Substitutions in a nanobody against 4a-hydroxytetrahydrobiopterin dehydratase

Target, 4a-hydroxytetrahydrobiopterin dehydratase from Piscirickettsiaceae: MSPKWKQRDKAGTLEARYEFASFDVLREFLDEVAEVAETVGHHPNLSFGREHVSVIIYAHEQSGLSDIDFALAQGIDGALLKVTQETAE

Starting nanobody, numbered sequentially rather than by an antibody scheme: QVQLVETGGGLVQAGGSLRLSCAASGNNISEFLFGWFRQAPGKQRELVAAINAGGGTSYADSVKGRFTISRDNTKGSVYLQMNSLKPEDTAVYYCAALDTSYGGPAKLYWGRGTQVTVSS

Here is the predicted structure of the unmutated complex.
Amino acid sequence: MSPKWKQRDKAGTLEARYEFASFDVLREFLDEVAEVAETVGHHPNLSFGREHVSVIIYAHEQSGLSDIDFALAQGIDGALLKVTQETAE
Amino acid sequence: QVQLVETGGGLVQAGGSLRLSCAASGNNISEFLFGWFRQAPGKQRELVAAINAGGGTSYADSVKGRFTISRDNTKGSVYLQMNSLKPEDTAVYYCAALDTSYGGPAKLYWGRGTQVTVSS
Repeated sequence: MSPKWKQRDKAGTLEARYEFASFDVLREFLDEVAEVAETVGHHPNLSFGREHVSVIIYAHEQSGLSDIDFALAQGIDGALLKVTQETAE
Repeated sequence: QVQLVETGGGLVQAGGSLRLSCAASGNNISEFLFGWFRQAPGKQRELVAAINAGGGTSYADSVKGRFTISRDNTKGSVYLQMNSLKPEDTAVYYCAALDTSYGGPAKLYWGRGTQVTVSS
């Protein structure tokens, strides 16, 4: 089973979908993702409802996925851990 | 049923090194997102390092260049190599695993923690 990130080399995207126990946790995740994006210098496309977030990272370079795209995904992994541990308390 | 057991904590002098180990057991652990958290007395628990199933890593700014997270899926183990330790690294270190493989919100598992004390 692959990680939550689906890598689509032809489309040049990294895609993930997350579900959250509450909108409060989902909102915290979005805030953490925004901070990751500012730090990395690359921003994902986000769509969300009350209990889910879909994330699409488009390749930063025209030539395809590169280190900055993976760095963004890895930072978002950290964001997920941070907000999920807050709920477990 | 996922269980996480940390080992490798202890007392070390500033500038020294320690290697923490997290033995993970359970189904599909190779698909999990793992992290090391730490909590010092009187402080909130903070994420130190994370590693995804594909081996991609991220680190807190305070430990970049000094700490390295790694995983060995054949042993079901996750490691935190801690070099150039400082007194401010003193904390209980927790292994955490996030199962994202099923529908619904991800399920988080914790170890019991291991004490790291860095003396000056």

All structures and outcomes here come from computed predictions of the interface, and no affinity was measured.

1. The starting nanobody was the first template, the best design so far against which a variant was compared. G54I replaced a CDR2 glycine that had no lasting contact with the target. Should the binder carry it, affinity was predicted to fall. I54 found no partner either, and binder P105 lost its contact with target E19. A branched side chain may have strained the loop while offering nothing in return.

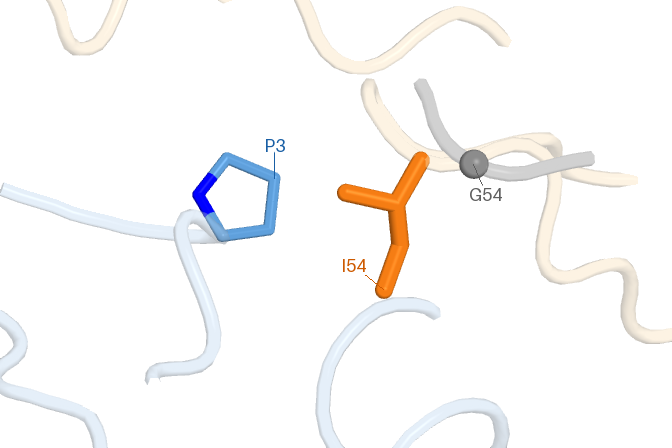
G54I near target P3, with the old side chain gray, the new one orange and target residues blue, as in every close-up. Throughout, dashed lines are the polar contacts of just the one model drawn; the text counts only contacts that most of the models share.

2. G56F put an aromatic ring on a CDR2 position that only grazed Q74, on the target's helix. Relative to the template, it made the modelled interaction much weaker. F56 lay against target F70, A73 and Q74, while the P105 contact with target E19 was again lost. The added contacts did not explain the result, which may instead reflect a backbone shape that suited glycine.

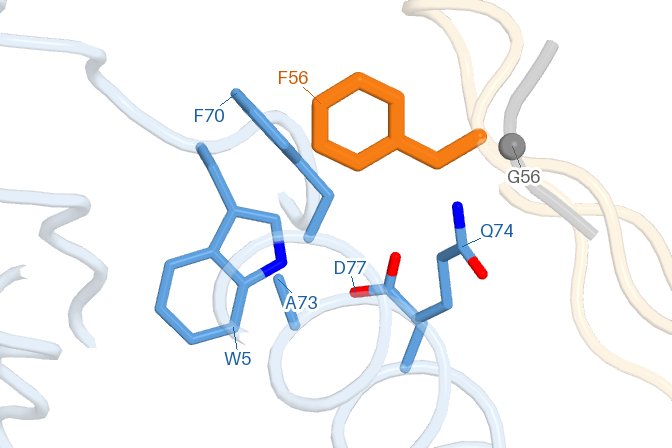
G56F with target W5, F70, A73, Q74 and D77.

3. G35S added a small polar side chain at the end of CDR1, where the glycine lightly touched target L81. The substitution was predicted to disfavor complex formation strongly, and the variant could not be placed reliably on the target. Possibly the empty space above the glycine accommodated L81, leaving little room for a hydroxyl.

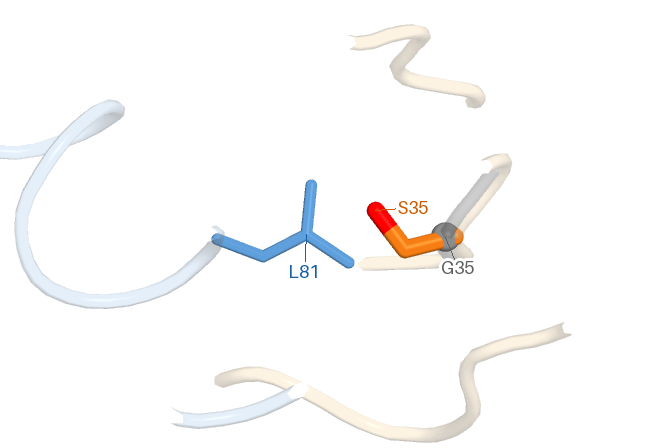
G35S, laid onto the template's pose, with target L81.

4. L98Q changed a CDR3 leucine that rested against L80, L81 and T84 of the target's helix. In the predictions it seemed to hurt binding badly, and no dependable arrangement of the complex emerged. Glutamine is about as large as leucine, but burying its amide against two leucines would cost hydrogen bonds to water with little to replace them.

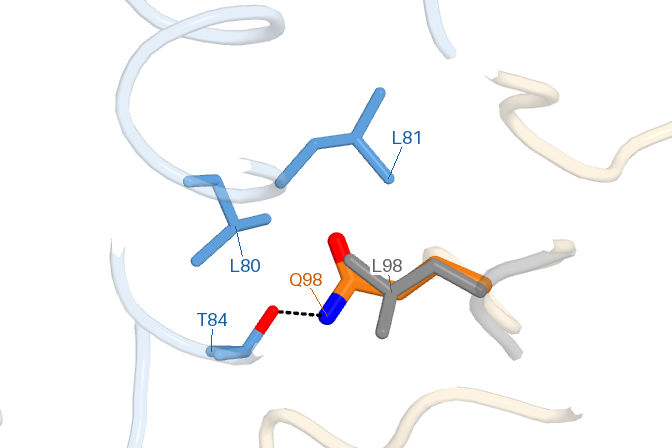
L98Q with target L80, L81 and T84.

5. T57S/S58D altered neighboring CDR2 residues that both brushed target Q74, with S58 also just reaching target G78. The computed verdict was a large loss. S57 remained marginal, D58 settled against Q74, and P105 lost target E19. A negative charge near a helix that carries the acidic D77 may have been unwelcome, but the two substitutions were not tested separately.

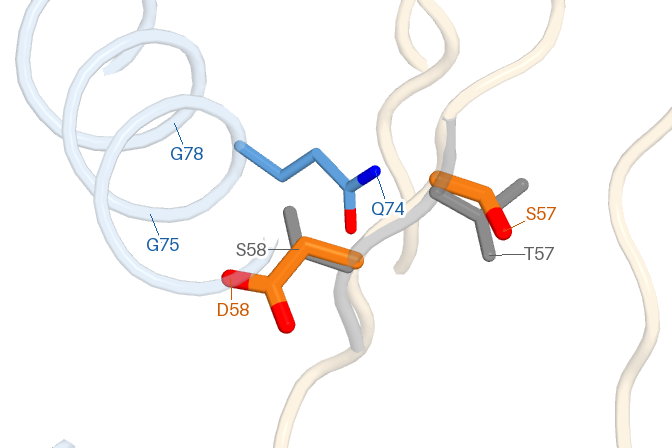
T57S/S58D with target Q74, G75 and G78.

6. P105Y/L108T replaced two CDR3 residues, a proline lying on target E19, F20 and A21 and a leucine lying on target T84 and Q85. Should the binder carry both, affinity was expected to fall sharply. Y105 kept only F20 and A21, while T108 hydrogen-bonded to T84 and touched target A88. In the framework, F37 gained target K82 and W110 gained A88. Losing the proline's rigidity or the leucine's nonpolar surface could have outweighed these additions.

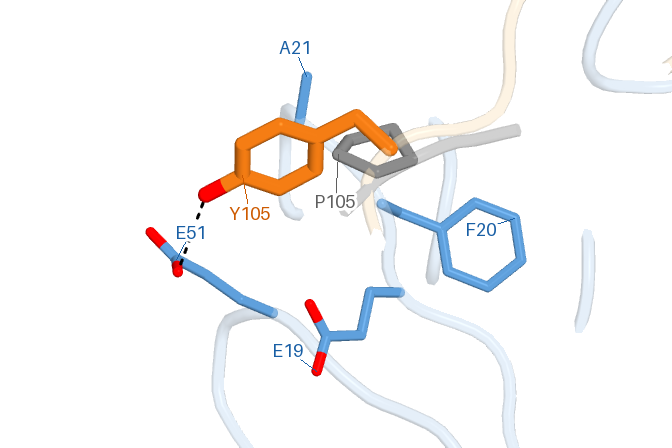
P105Y with target E19, F20, A21 and E51.

7. A53T enlarged a CDR2 alanine that sat against P3, near the target's N-terminus. The predicted interaction was weaker than the template's. T53 touched target S2 and P3 and hydrogen-bonded to the backbone of target M1, but binder L33 lost target L81 and P105 lost target E19. A bond to a probably mobile chain end may have been poor compensation for hydrophobic packing on the helix.

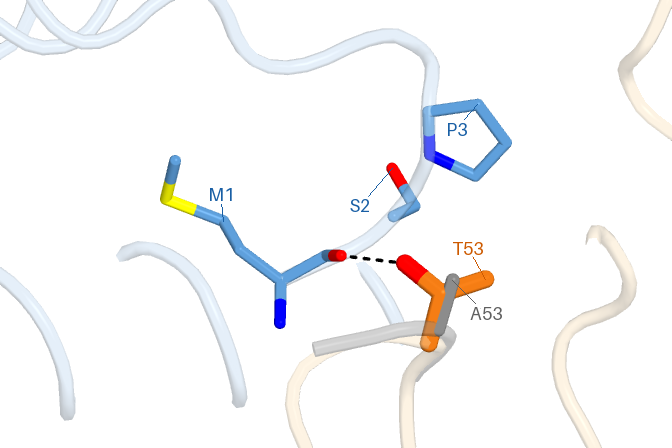
A53T with target M1, S2 and P3.

8. T100S/S101G trimmed two CDR3 side chains. T100 had leaned on target K4 and formed a backbone hydrogen bond with it, whereas S101 scarcely reached target M1. According to the model, the pair likely left complex formation about unchanged, and the template was retained. S100 preserved both interactions with K4, which G101 also grazed, so the threonine's methyl appeared dispensable. P105 lost target E19 here too, suggesting that this contact mattered little.

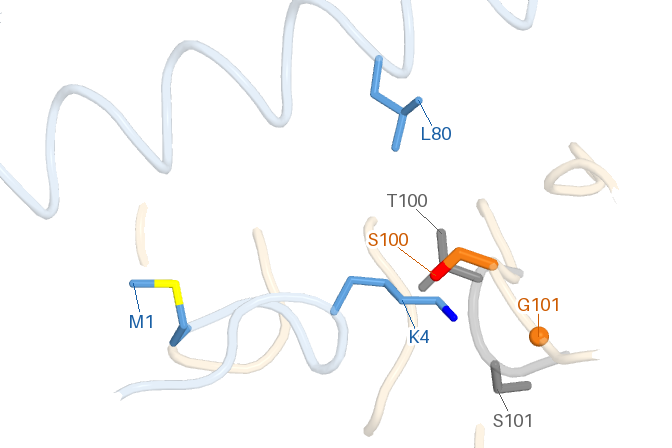
T100S/S101G with target M1, K4 and L80.

9. N52I exchanged a CDR2 asparagine, hydrogen-bonded to target D77, for a hydrophobic residue of similar size. It seemed very damaging to predicted binding, and the model could not settle on a trustworthy complex. Isoleucine has no side-chain donor, so it probably left the carboxylate of D77 covered and without its partner.

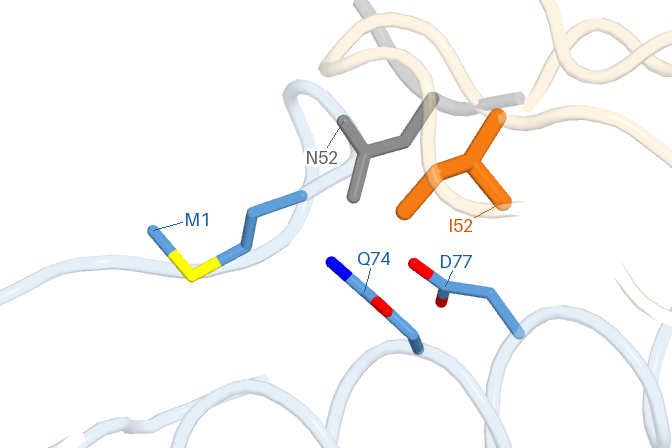
N52I with target M1, Q74 and D77.

10. G56R/Y102F changed the CDR2 glycine that skimmed target Q74 and a CDR3 tyrosine that skimmed target K4. The predicted verdict was a heavy loss, with no reliable placement of the binder. Since G56F had fared very poorly alone, the arginine was the likelier cause, although removing the tyrosine's hydroxyl could also have contributed.

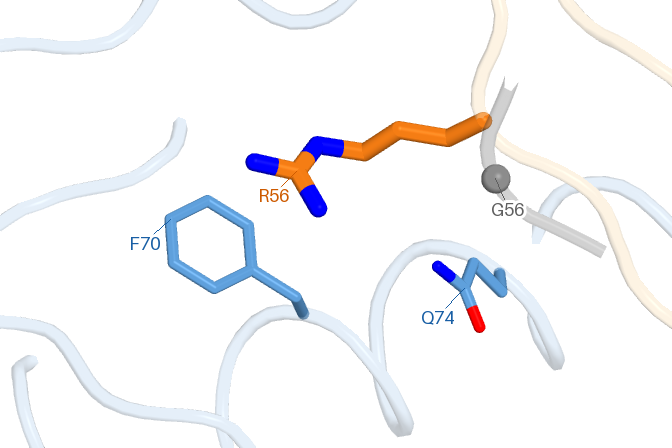
G56R with target F70 and Q74.

11. L33Y/G104Y introduced two tyrosines. In CDR1, L33 had nestled against target D77 and L81, and in CDR3, G104 had made a backbone hydrogen bond to target E19. With both in the binder, computed affinity fell steeply, and the complex was too uncertain to interpret. A ring may have been too large for the leucine's place against the helix, but either substitution could have been responsible.

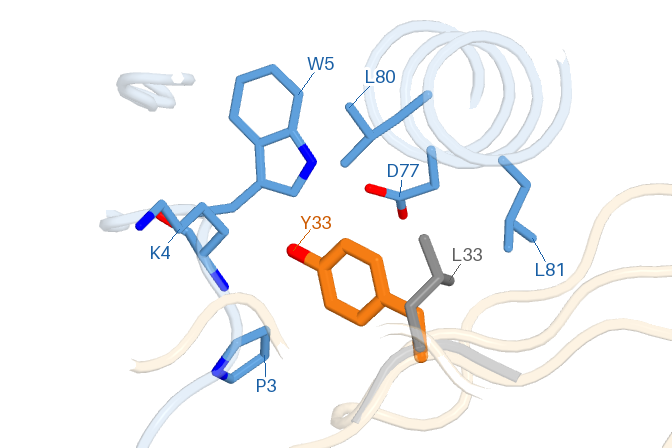
L33Y, laid onto the template's pose, with target P3, K4, W5, D77, L80 and L81.

12. G56A added just a methyl group to the CDR2 glycine at the fringe of target Q74. Relative to the template, it made the predicted interaction far weaker. A56 touched Q74 more fully, while framework R45 lost its hydrogen bond to target Q85. That so small an addition fared as poorly as phenylalanine pointed toward the backbone, since glycine can adopt turn angles that are costly for other residues.

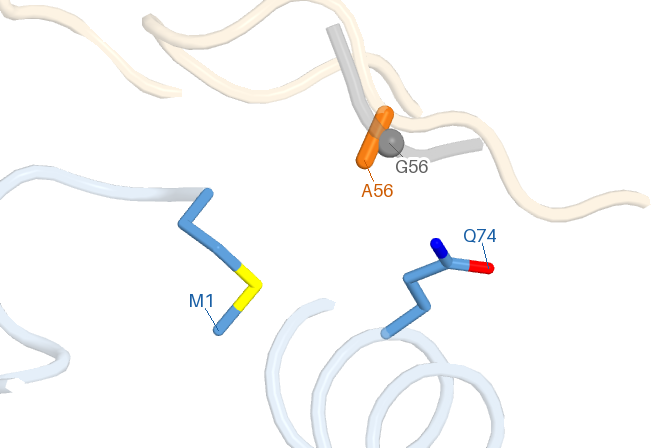
G56A with target M1 and Q74.

13. F34Q/T100P replaced a CDR1 phenylalanine in faint contact with target L81 and the CDR3 threonine bonded through its backbone to target K4. The model indicated that the pair likely disfavored complex formation. Q34 stayed peripheral, and P105 lost target E19. P100 still touched K4, but the hydrogen bond was gone, consistent with proline's lack of a backbone NH. Removing F34, which probably faces the nanobody's core, may also have been costly.

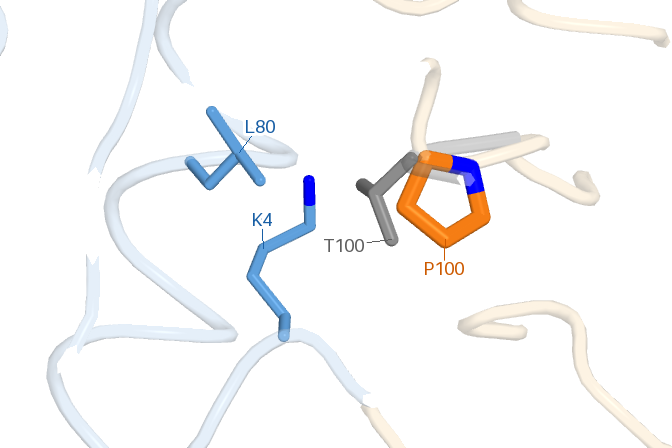
T100P with target K4 and L80.

14. S58N/A106V enlarged two residues with only glancing contacts, S58 in CDR2 with target Q74 and G78, and A106 in CDR3 with target E19 and T84. The pair seemed to help predicted binding and became the new template. N58 lay against Q74, while V106 met target Y18 and F20 and formed a backbone-to-backbone hydrogen bond with E19. Binder L108 gained target A88, and P105 lost E19. Valine favors extended backbones and may have helped CDR3 pair with the target's strand, though its share could not be separated from that of N58.

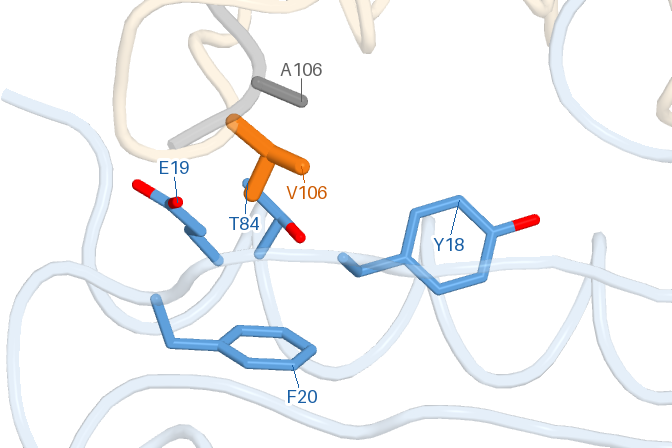
A106V with target Y18, E19, F20 and T84.

15. G104V replaced a CDR3 glycine that, in the new template, only brushed target E19. The computed verdict was a gain, and this variant became the template, carrying S58N/G104V/A106V. V104 touched E19 just as lightly, so the contacts offered no explanation. Valine may have steadied the loop in its bound shape. The earlier tyrosine here was no direct comparison, having come with L33Y on a different template.

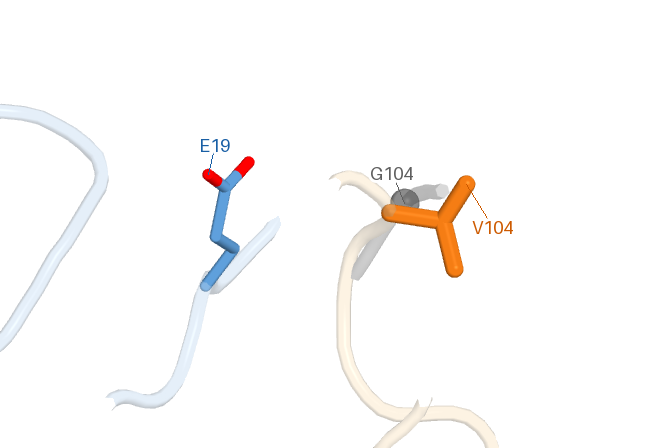
G104V with target E19.

16. G103T changed the adjacent CDR3 glycine, also in faint contact with target E19. Should the binder carry it, affinity was predicted to drop. T103 made no persistent target contact, although binder L98 recovered a contact with target L81 that the template had lost. The contacts left the result unexplained, but the loop may have needed a glycine here to turn.

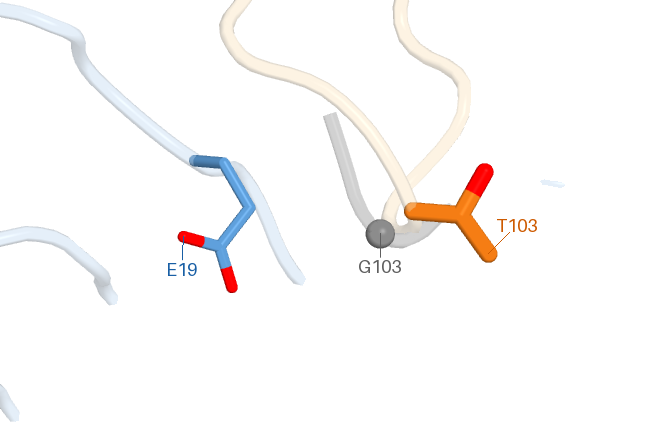
G103T with target E19.

17. Y102L replaced a CDR3 tyrosine that by now rested on R17 of the target's strand. The modelled interaction was neither clearly stronger nor weaker, so the template stayed. L102 kept R17, added target P3 and formed a backbone-to-backbone hydrogen bond with target M1. The position apparently did not require an aromatic ring, and extra contacts with the N-terminus again brought no evident benefit.

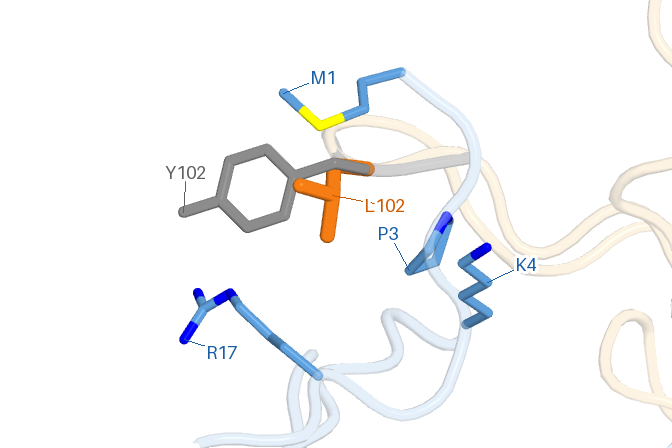
Y102L with target M1, P3, K4 and R17.

18. G56P/T100N changed the CDR2 glycine beside target Q74 and the CDR3 threonine, which touched target K4 and Y18 and held its backbone bond to K4. The pair was predicted to disfavor complex formation strongly. P56 lay on Q74, while N100 left K4 for target S2 and P3 and bonded to the backbone of target R17. Binder L33 and N52 gained contacts with P3, and N52 also pressed against target D77, but Y102 lost R17 and V106 lost Y18. Either a constrained CDR2 turn or the loss of these CDR3 contacts could account for the result.

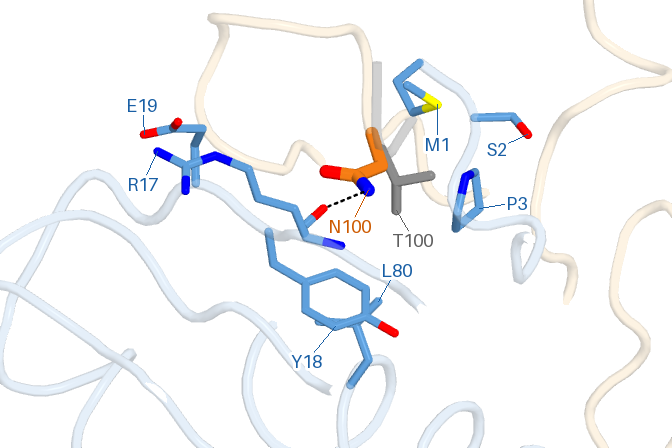
T100N with target M1, S2, P3, R17, Y18, E19 and L80.

The best design overall was variant 15, carrying S58N/G104V/A106V. Its predicted binding was far better than that of the starting nanobody, and its interface was modelled with confidence.

Final sequence: QVQLVETGGGLVQAGGSLRLSCAASGNNISEFLFGWFRQAPGKQRELVAAINAGGGTNYADSVKGRFTISRDNTKGSVYLQMNSLKPEDTAVYYCAALDTSYGVPVKLYWGRGTQVTVSS

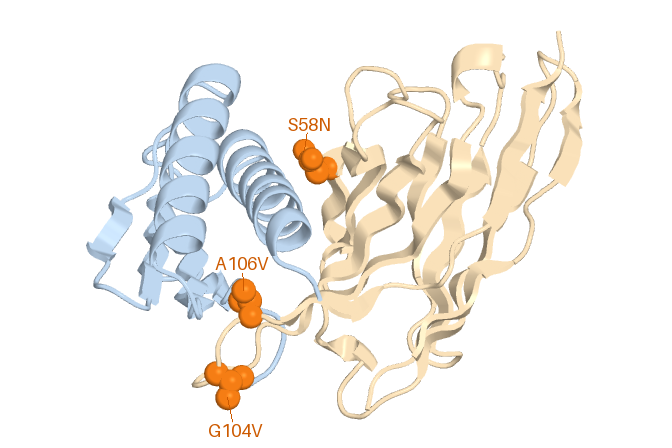
The final complex, with the target pale blue, the binder pale orange and side chains that differ from the start as orange spheres.

The predictions favored a binder that covered the target's helix around L80, L81 and T84 with nonpolar side chains. Binder L33, F37, L47 and L98 provided that cover, and L108 and W110 extended it over target Q85 and A88. Of these, only L98 was changed alone, and a polar replacement was strongly disfavored. Beside this patch, the models preferred a hydrogen-bond donor at binder position 52 for target D77, and the best design set a neutral asparagine at 58 against target Q74.

Along target R17 to A21, the favored CDR3 had valine at 104, proline at 105 and valine at 106, the last pairing its backbone with E19 between the rings of Y18 and F20. Position 100 did best with threonine or serine, keeping the backbone bond to target K4, and position 102 accepted tyrosine or leucine against target R17.

The predictions argued against replacing the binder's glycines at 35, 54, 103 and especially 56, or enlarging A53. More tentatively, because they were tested only in pairs, they disfavored aspartate at 58, tyrosine at 33 or 105 and threonine at 108. New contacts with the target's N-terminus were not in themselves a sign of better predicted binding.